Student: The target is UPF0122 protein BN547_02163 from Eubacteriales: MDGNKKDDRIEERVELSILYDFYGALLKENQQRMFEACILEDYNFTEIAQEEGISRQGVYDSIRRSTKQLREYEERLGLVEKFEKQKKLAKKIHQQLQELPLEKENNHLEKINEMLQEILEE

The starting minibinder is: SLVNYYERELSALLARTKDPDNRAKIQAALRALDKIRRKIEAGDDSPRTRHTIRILVAIGAAFIPYIEAQ

Co-folded model of the target and the binder:
């Protein structure tokens, strides 16, 4: 069956969290605070507005602007997509190495596995 | 250091970039690099700071050829 509206919002929240991880440092500091509170910490707009000393509409406008900026960065730079492709490739390489008929105590394989773990770590 | 390298490269790019939107994006990247450099100079060696460095370096590396292709 199709997903419901709640599932779609969870997936969007995940997307925005990933975009923010990559591009959030490029936003202005007030945008960062409000975006983190809303998307990462799940505060509602009323709570954020009270903390920031602005209207609820102002919070909404800030989140909307930040979201647009984050998506524009990914559209132009593609770093999230590139990173995900690299992780998929590293996982495939790691799997192929595990299937080789080689002795487990090969120093070269151990070094390669360590390098792959660094790529996959995150 | 890669932070210093990309600060120089983005500053040079800014000097030859006229489009206001692209200039603003380069300036945002330079501000972020300056902030992370200050954290490094203050001795911040946390995993979060190291992660931010890697991301900003990747942003710089992608940003320069994108702007030059315009």
């Amino acid at each position: 069956m199709d997903g419901n509206k709640k599932d779609d919002r969870i997936e969007e929240r995940v997307e925005l969290s990933i975009l923010y991880d990559f591009y959030g440092a490029l936003l202005k500091e007030n945008q960062q605070r409000m975006f983190e509170a809303c998307i990462l910490e799940d505060y509602n707009f009323t709570e954020i507005a009270q903390e920031e000393g602005i209207s609820r509409q102002g919070v909404y406008d800030s989140i909307r602007r930040s979201t647009k900026q984050l998506r524009e960065y990914e559209e132009r730079l593609g770093l999230v997509e590139k990173f995900e492709k690299q992780k998929k490739l590293a996982k495939k390489i790691h799997q192929q190495l595990q299937e080789l008929p080689l002795e487990k105590e090969n120093n070269h394989l151990e070094k390669i596995n360590e390098m792959l773990q660094e790529i996959l770590e995150e | 250091s890669l932070v210093n390298y990309y600060e120089r490269e983005l500053s040079a790019l800014l000097a030859r970039t006229k489009d206001p939107d692209n200039r603003a994006k380069i300036q945002a990247a330079l501000r972020a690099l300056d902030k992370i450099r200050r954290k490094i100079e203050a001795g911040d060696d946390s995993p979060r700071t190291r992660h931010t460095i890697r991301i900003l370096v990747a942003i710089g590396a992608a940003f320069i050829p994108y702007i030059e292709a315009q």

Tutor: All structures and binding effects discussed here are predictions, not measurements.

Student: Is binding preserved, improved, or reduced following Ile55Arg?

Tutor: Greatly improved, the predictions say. Ile55, on binder helix 3, rests against target Phe22. Arginine keeps that contact and adds a salt bridge and a backbone hydrogen bond to target Asp21. Its long stem and charged tip plausibly suit this pairing of ring and acid, though contacts also shift elsewhere. This becomes the reference, the best design so far, on which the next step builds.

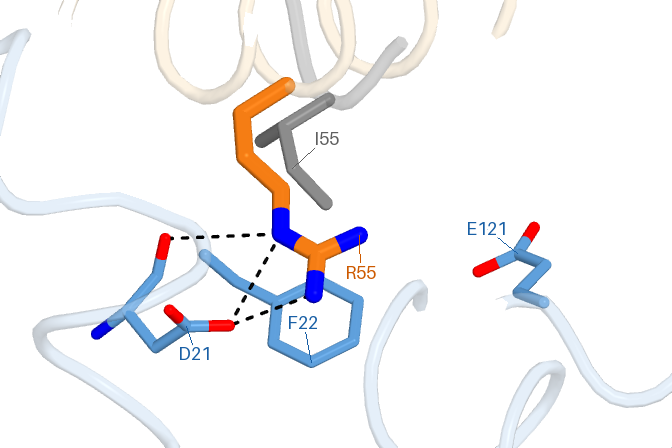
Ile55Arg is shown with the old side chain gray, the new one orange, and target Asp21, Phe22 and Glu121 blue. Here and below, any dashes link polar atoms that lie close in one sampled model; some don't hold up in repeat predictions, and the text doesn't count them.

Student: What happens to affinity when Arg55Glu + Ala62Arg is introduced?

Tutor: Predicted affinity falls sharply, so the reference stays. No reliable bound arrangement emerges. Glutamate may repel target Asp21, and arginine may crowd target Leu77 and Leu79, where binder Ala62 sits, but neither effect is isolated.

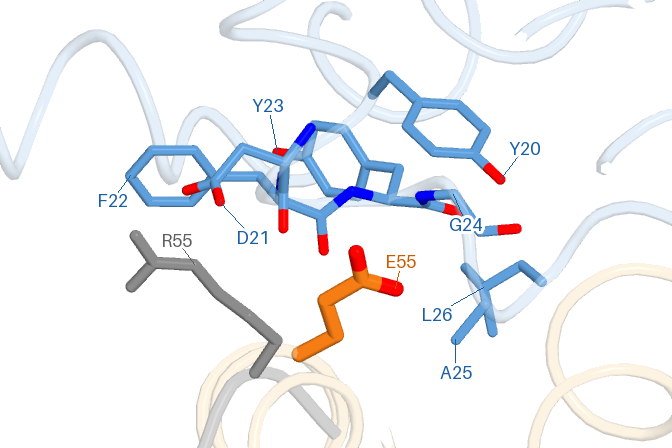
Arg55Glu is overlaid on the earlier design's pose, near target Asp21 and Phe22.

Student: Would Lys35Leu + Arg54Glu tighten or loosen the grip?

Tutor: Loosen it greatly, in the model, and the binder cannot be placed with confidence. Both edits remove salt-bridging charges: Lys35 on helix 2 pairs with target Glu29, and Arg54 on helix 3 with target Glu122. Either loss could matter, and both edits are dropped.

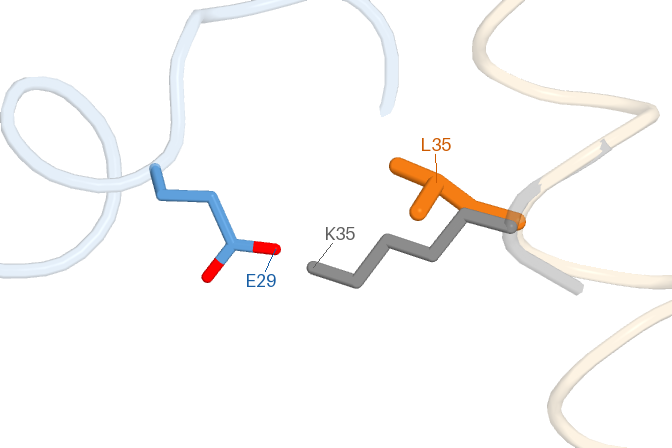
Lys35Leu is overlaid on the earlier design's pose, near target Glu29.

Student: Does Leu2Ala + Lys25Phe strengthen the binder's hold?

Tutor: Yes, it strengthens predicted binding, and both edits enter the reference. Position 2, on helix 1, has no stable target contact either way. Lys25, on helix 2, pairs with target Glu72 but lies near the positive Arg76. Phenylalanine gives up that bridge, keeps touching target Tyr73 and Arg76, and adds Leu26 and Leu77. Less repulsion and more nonpolar contact could explain the gain, but the credit belongs to the pair.

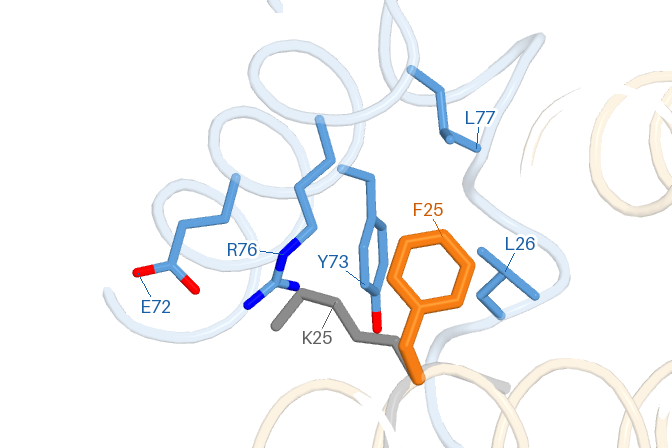
Lys25Phe is shown with target Leu26, Glu72, Tyr73, Arg76 and Leu77.

Student: Is the Lys35Arg + Arg55Trp variant predicted to bind more strongly?

Tutor: No, it appears to bind far more weakly and is set aside. Arg35 hydrogen-bonds to the target backbone at Ala25 and Leu27, and Trp55 lies against target Phe22 and Phe83. However, the salt bridges to target Glu29 and Asp21 both disappear, and the new contacts apparently fail to compensate.

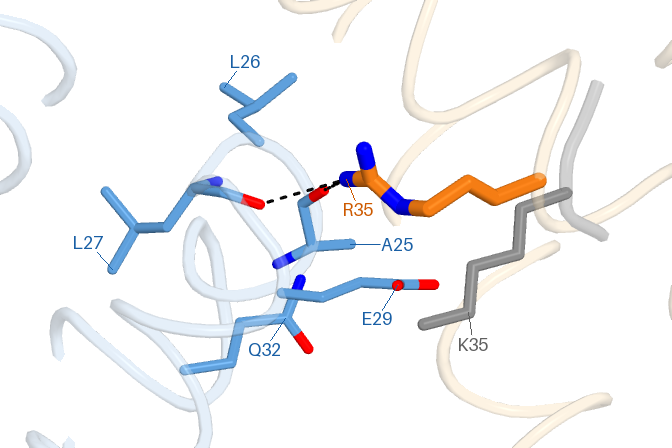
Lys35Arg is shown with target Ala25, Leu27 and Glu29.

Student: Does Asn4Gln do anything to binding at all?

Tutor: Not really, it's predicted to be neutral. Neither amide makes lasting contact with the target from helix 1, and the reference keeps Asn4.

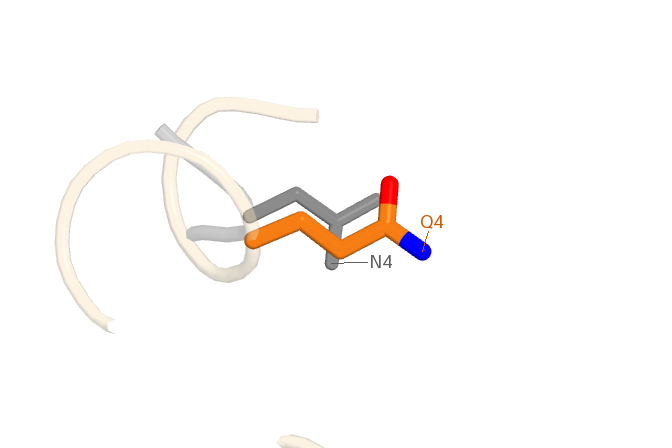
Asn4Gln is shown with no target residue close enough to draw.

Student: Is binding preserved, improved, or reduced following Arg31Glu?

Tutor: Preserved, by prediction. Arg31, on helix 2, hydrogen-bonds to the backbone of target Leu26, while glutamate finds no steady partner. That bond seems dispensable, though the reference retains it.

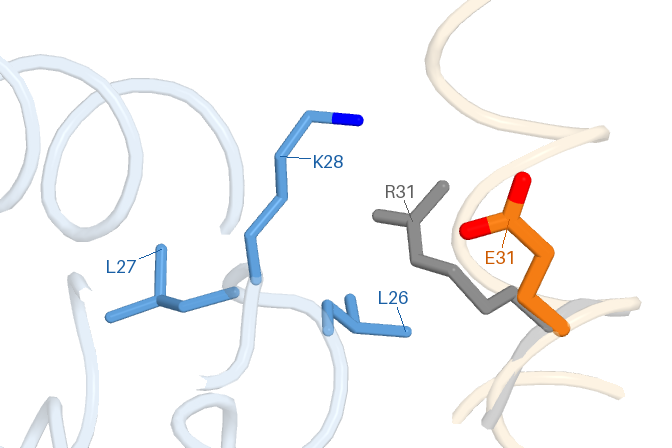
Arg31Glu is shown with target Leu26, Leu27 and Lys28.

Student: What happens to affinity with Arg55Val?

Tutor: Computed affinity falls, so Arg55 stays. Valine still touches target Phe22 but cannot form the salt bridge to Asp21, which may matter in this version of the binder.

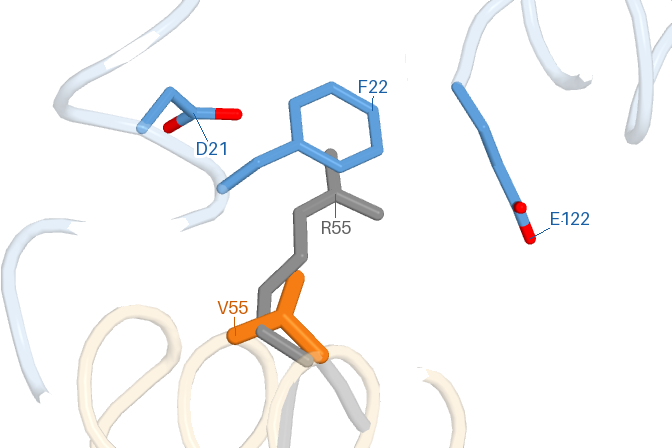
Arg55Val is shown with target Asp21, Phe22 and Glu122.

Student: Would Phe25Tyr + Arg31Val tighten or loosen the grip?

Tutor: Neither, the model suggests, so the reference stands. Tyrosine stays against target Tyr73 and Arg76 but leaves Leu26 and Leu77, while valine loses the backbone bond to target Leu26. Together these losses seem tolerable.

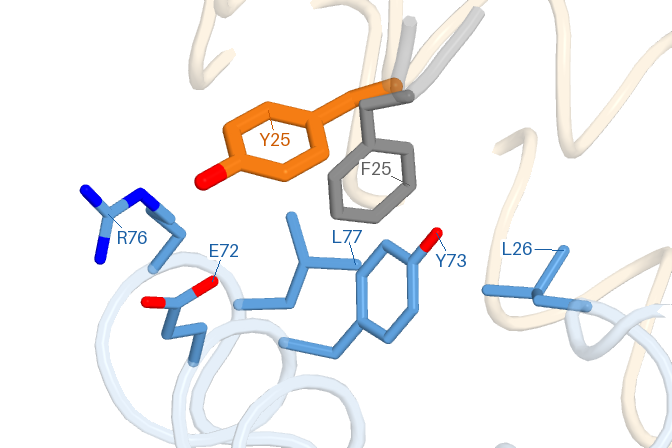
Phe25Tyr, from the paired edits, is shown with target Leu26, Tyr73, Arg76 and Leu77.

Student: Does Phe25Tyr alone strengthen the hold?

Tutor: No, predicted binding stays roughly where it was, and Phe25 remains. Tyrosine gains hydrogen bonds to target Glu72 and Arg76 while losing contact with Leu26 and Leu77, possibly an even trade.

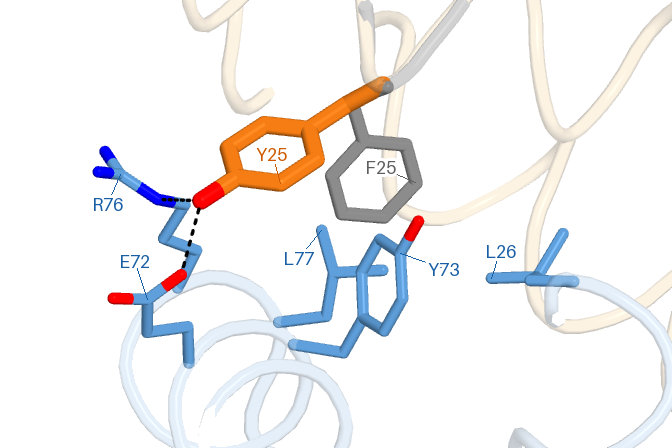
Phe25Tyr is shown with target Glu72, Tyr73 and Arg76.

Student: Is the Phe63Ile variant predicted to bind more strongly?

Tutor: Yes, it appears to, and it becomes the reference. Both side chains meet target Leu77 from helix 3. Binder Ala62 now touches that leucine too, while binder Phe25 and Ala28 lose target Leu26. The smaller side chain may let the helix settle better, but the contacts offer no clear explanation.

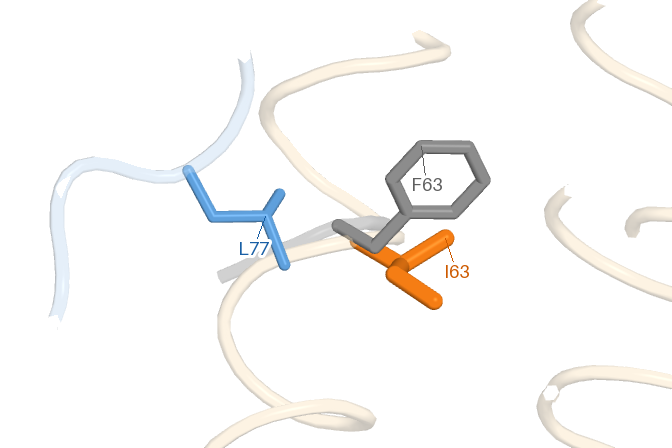
Phe63Ile is shown with target Leu77.

Student: Does Arg55Met do anything to binding?

Tutor: Not really, it's neutral in the model, and Arg55 stays. Methionine keeps the contact with target Phe22 but loses those with Asp21, so the salt bridge seems unnecessary in this reference.

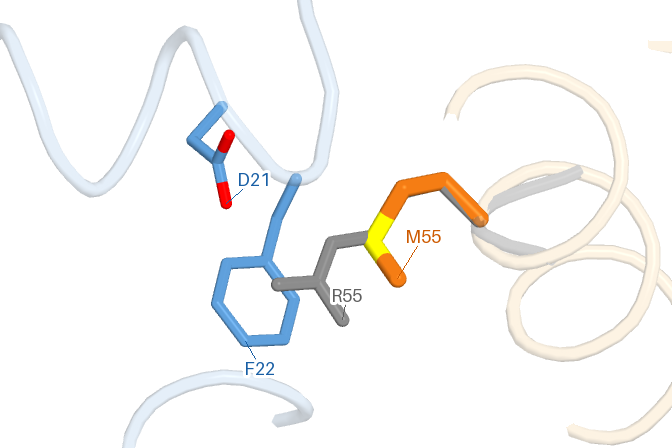
Arg55Met is shown with target Asp21 and Phe22.

Student: Is binding preserved, improved, or reduced following Thr52Ile?

Tutor: Preserved, as computed, leaving the reference unchanged. Both residues only graze target Ala25 from helix 3, so the extra nonpolar surface probably has little to cover.

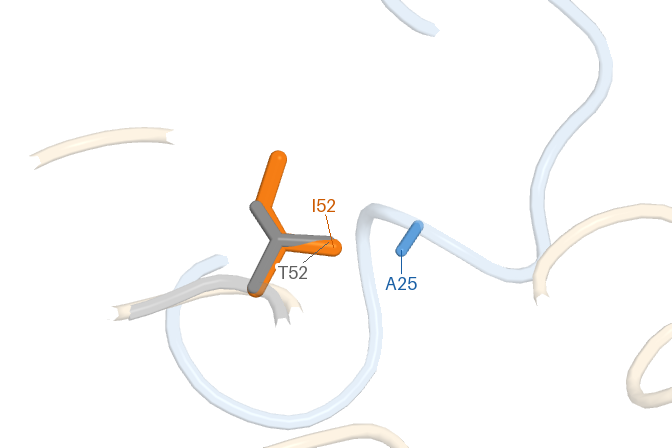
Thr52Ile is shown with target Ala25.

Student: What happens to affinity when Arg48Leu is introduced?

Tutor: Predicted affinity holds steady, and the edit is not kept. Arg48, on helix 3, forms a salt bridge with target Glu36, whereas leucine has no consistent contact. Competition from water may make that bridge worth little.

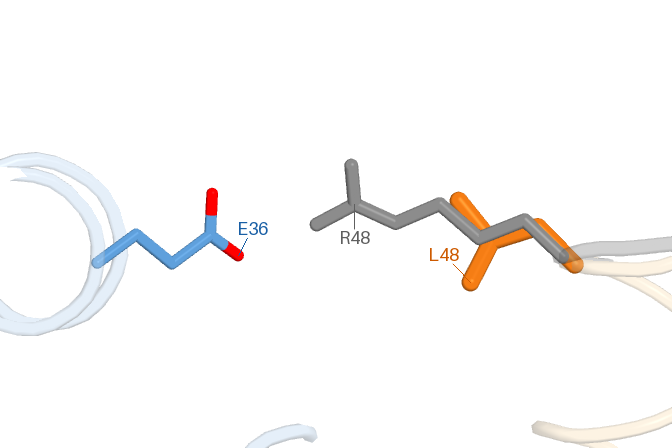
Arg48Leu is shown with target Glu36.

Student: Would Lys35Tyr tighten or loosen the grip?

Tutor: Neither is expected, so Lys35 stays. Tyrosine merely brushes target Glu29, giving up the salt bridge. Losing that bridge alone may therefore not explain the earlier paired setbacks, although the reference has changed since then.

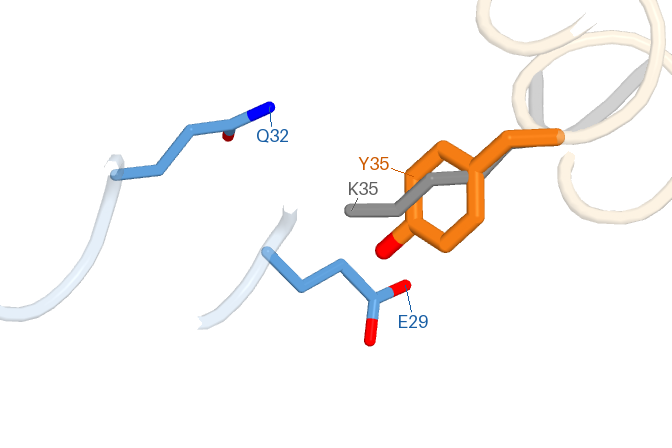
Lys35Tyr is shown with target Glu29 and Gln32.

Student: Does Arg55Ala strengthen the hold?

Tutor: No, modelled binding is about the same, and the reference stands. Alanine scarcely reaches arginine's partners, target Asp21 and Phe22, while binder His51 settles against that aspartate. His51 does so with valine too, so the contacts don't explain the different outcomes. Perhaps the binder depends less on position 55 once it carries Ile63.

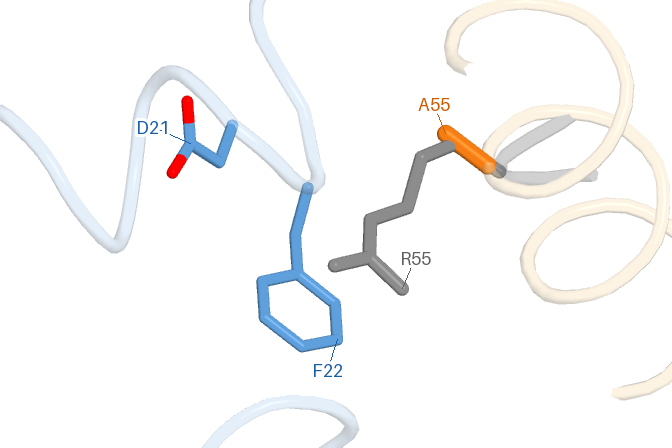
Arg55Ala is shown with target Asp21 and Phe22.

Student: Is the Phe25Val + Arg31Ile variant predicted to bind more strongly?

Tutor: No, it appears comparable and is not adopted. Valine keeps target Tyr73 and Arg76 but loses Leu77, and isoleucine drops the bond to target Leu26. New contacts from binder Ala58 and Ile59 to target Leu79 may compensate. A ring at position 25 seems optional here.

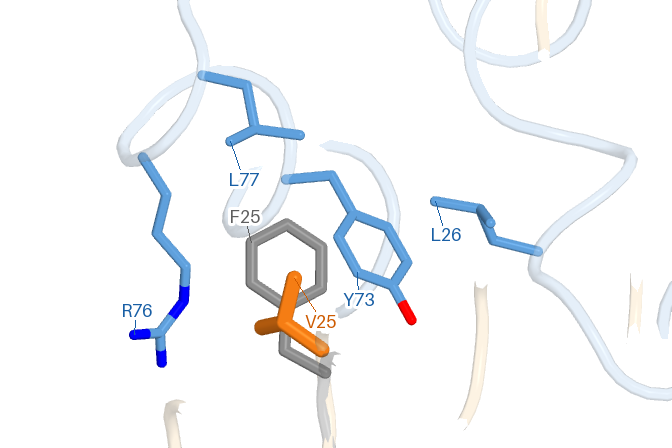
Phe25Val is shown with target Leu26, Tyr73, Arg76 and Leu77.

Student: Which design comes out best overall?

Tutor: The one carrying Leu2Ala + Lys25Phe + Ile55Arg + Phe63Ile, predicted with a confident interface to bind far better than the start: SAVNYYERELSALLARTKDPDNRAFIQAALRALDKIRRKIEAGDDSPRTRHTIRRLVAIGAAIIPYIEAQ

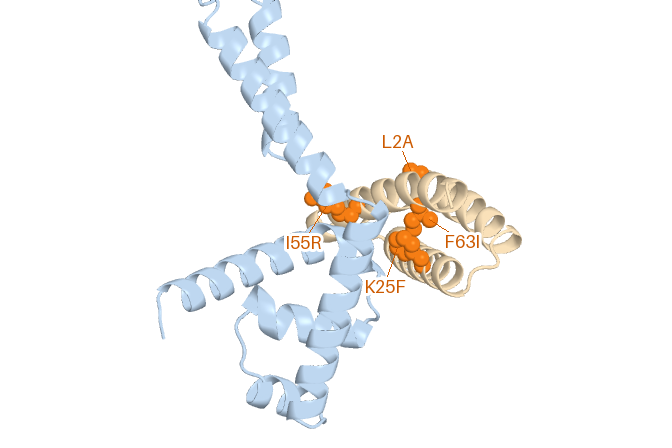
The final complex shows the target in pale blue and the binder in pale orange, with side chains that differ from the start as orange spheres.

Student: What does this target want from a binder?

Tutor: The predictions favor nonpolar contact from helices 2 and 3. Binder Phe25, Ala62, Ile63 and Tyr66 gather around target Leu77, while binder Ile59 covers target Tyr23 and Leu26. Isoleucine is preferred to phenylalanine at 63. An uncharged residue seems to suit position 25, beside target Arg76, though that gain comes from paired edits.

At binder position 55, facing target Asp21 and Phe22, arginine outperforms isoleucine and valine in the predictions, although methionine and alanine match it once Ile63 is present. The polar contacts of binder Arg31, Lys35 and Arg48 each look replaceable. The combinations to avoid, on the computed evidence, are Arg55Glu + Ala62Arg and Lys35Leu + Arg54Glu, which both put an acid near a target acid, and Lys35Arg + Arg55Trp, which adds bulk while giving up salt bridges.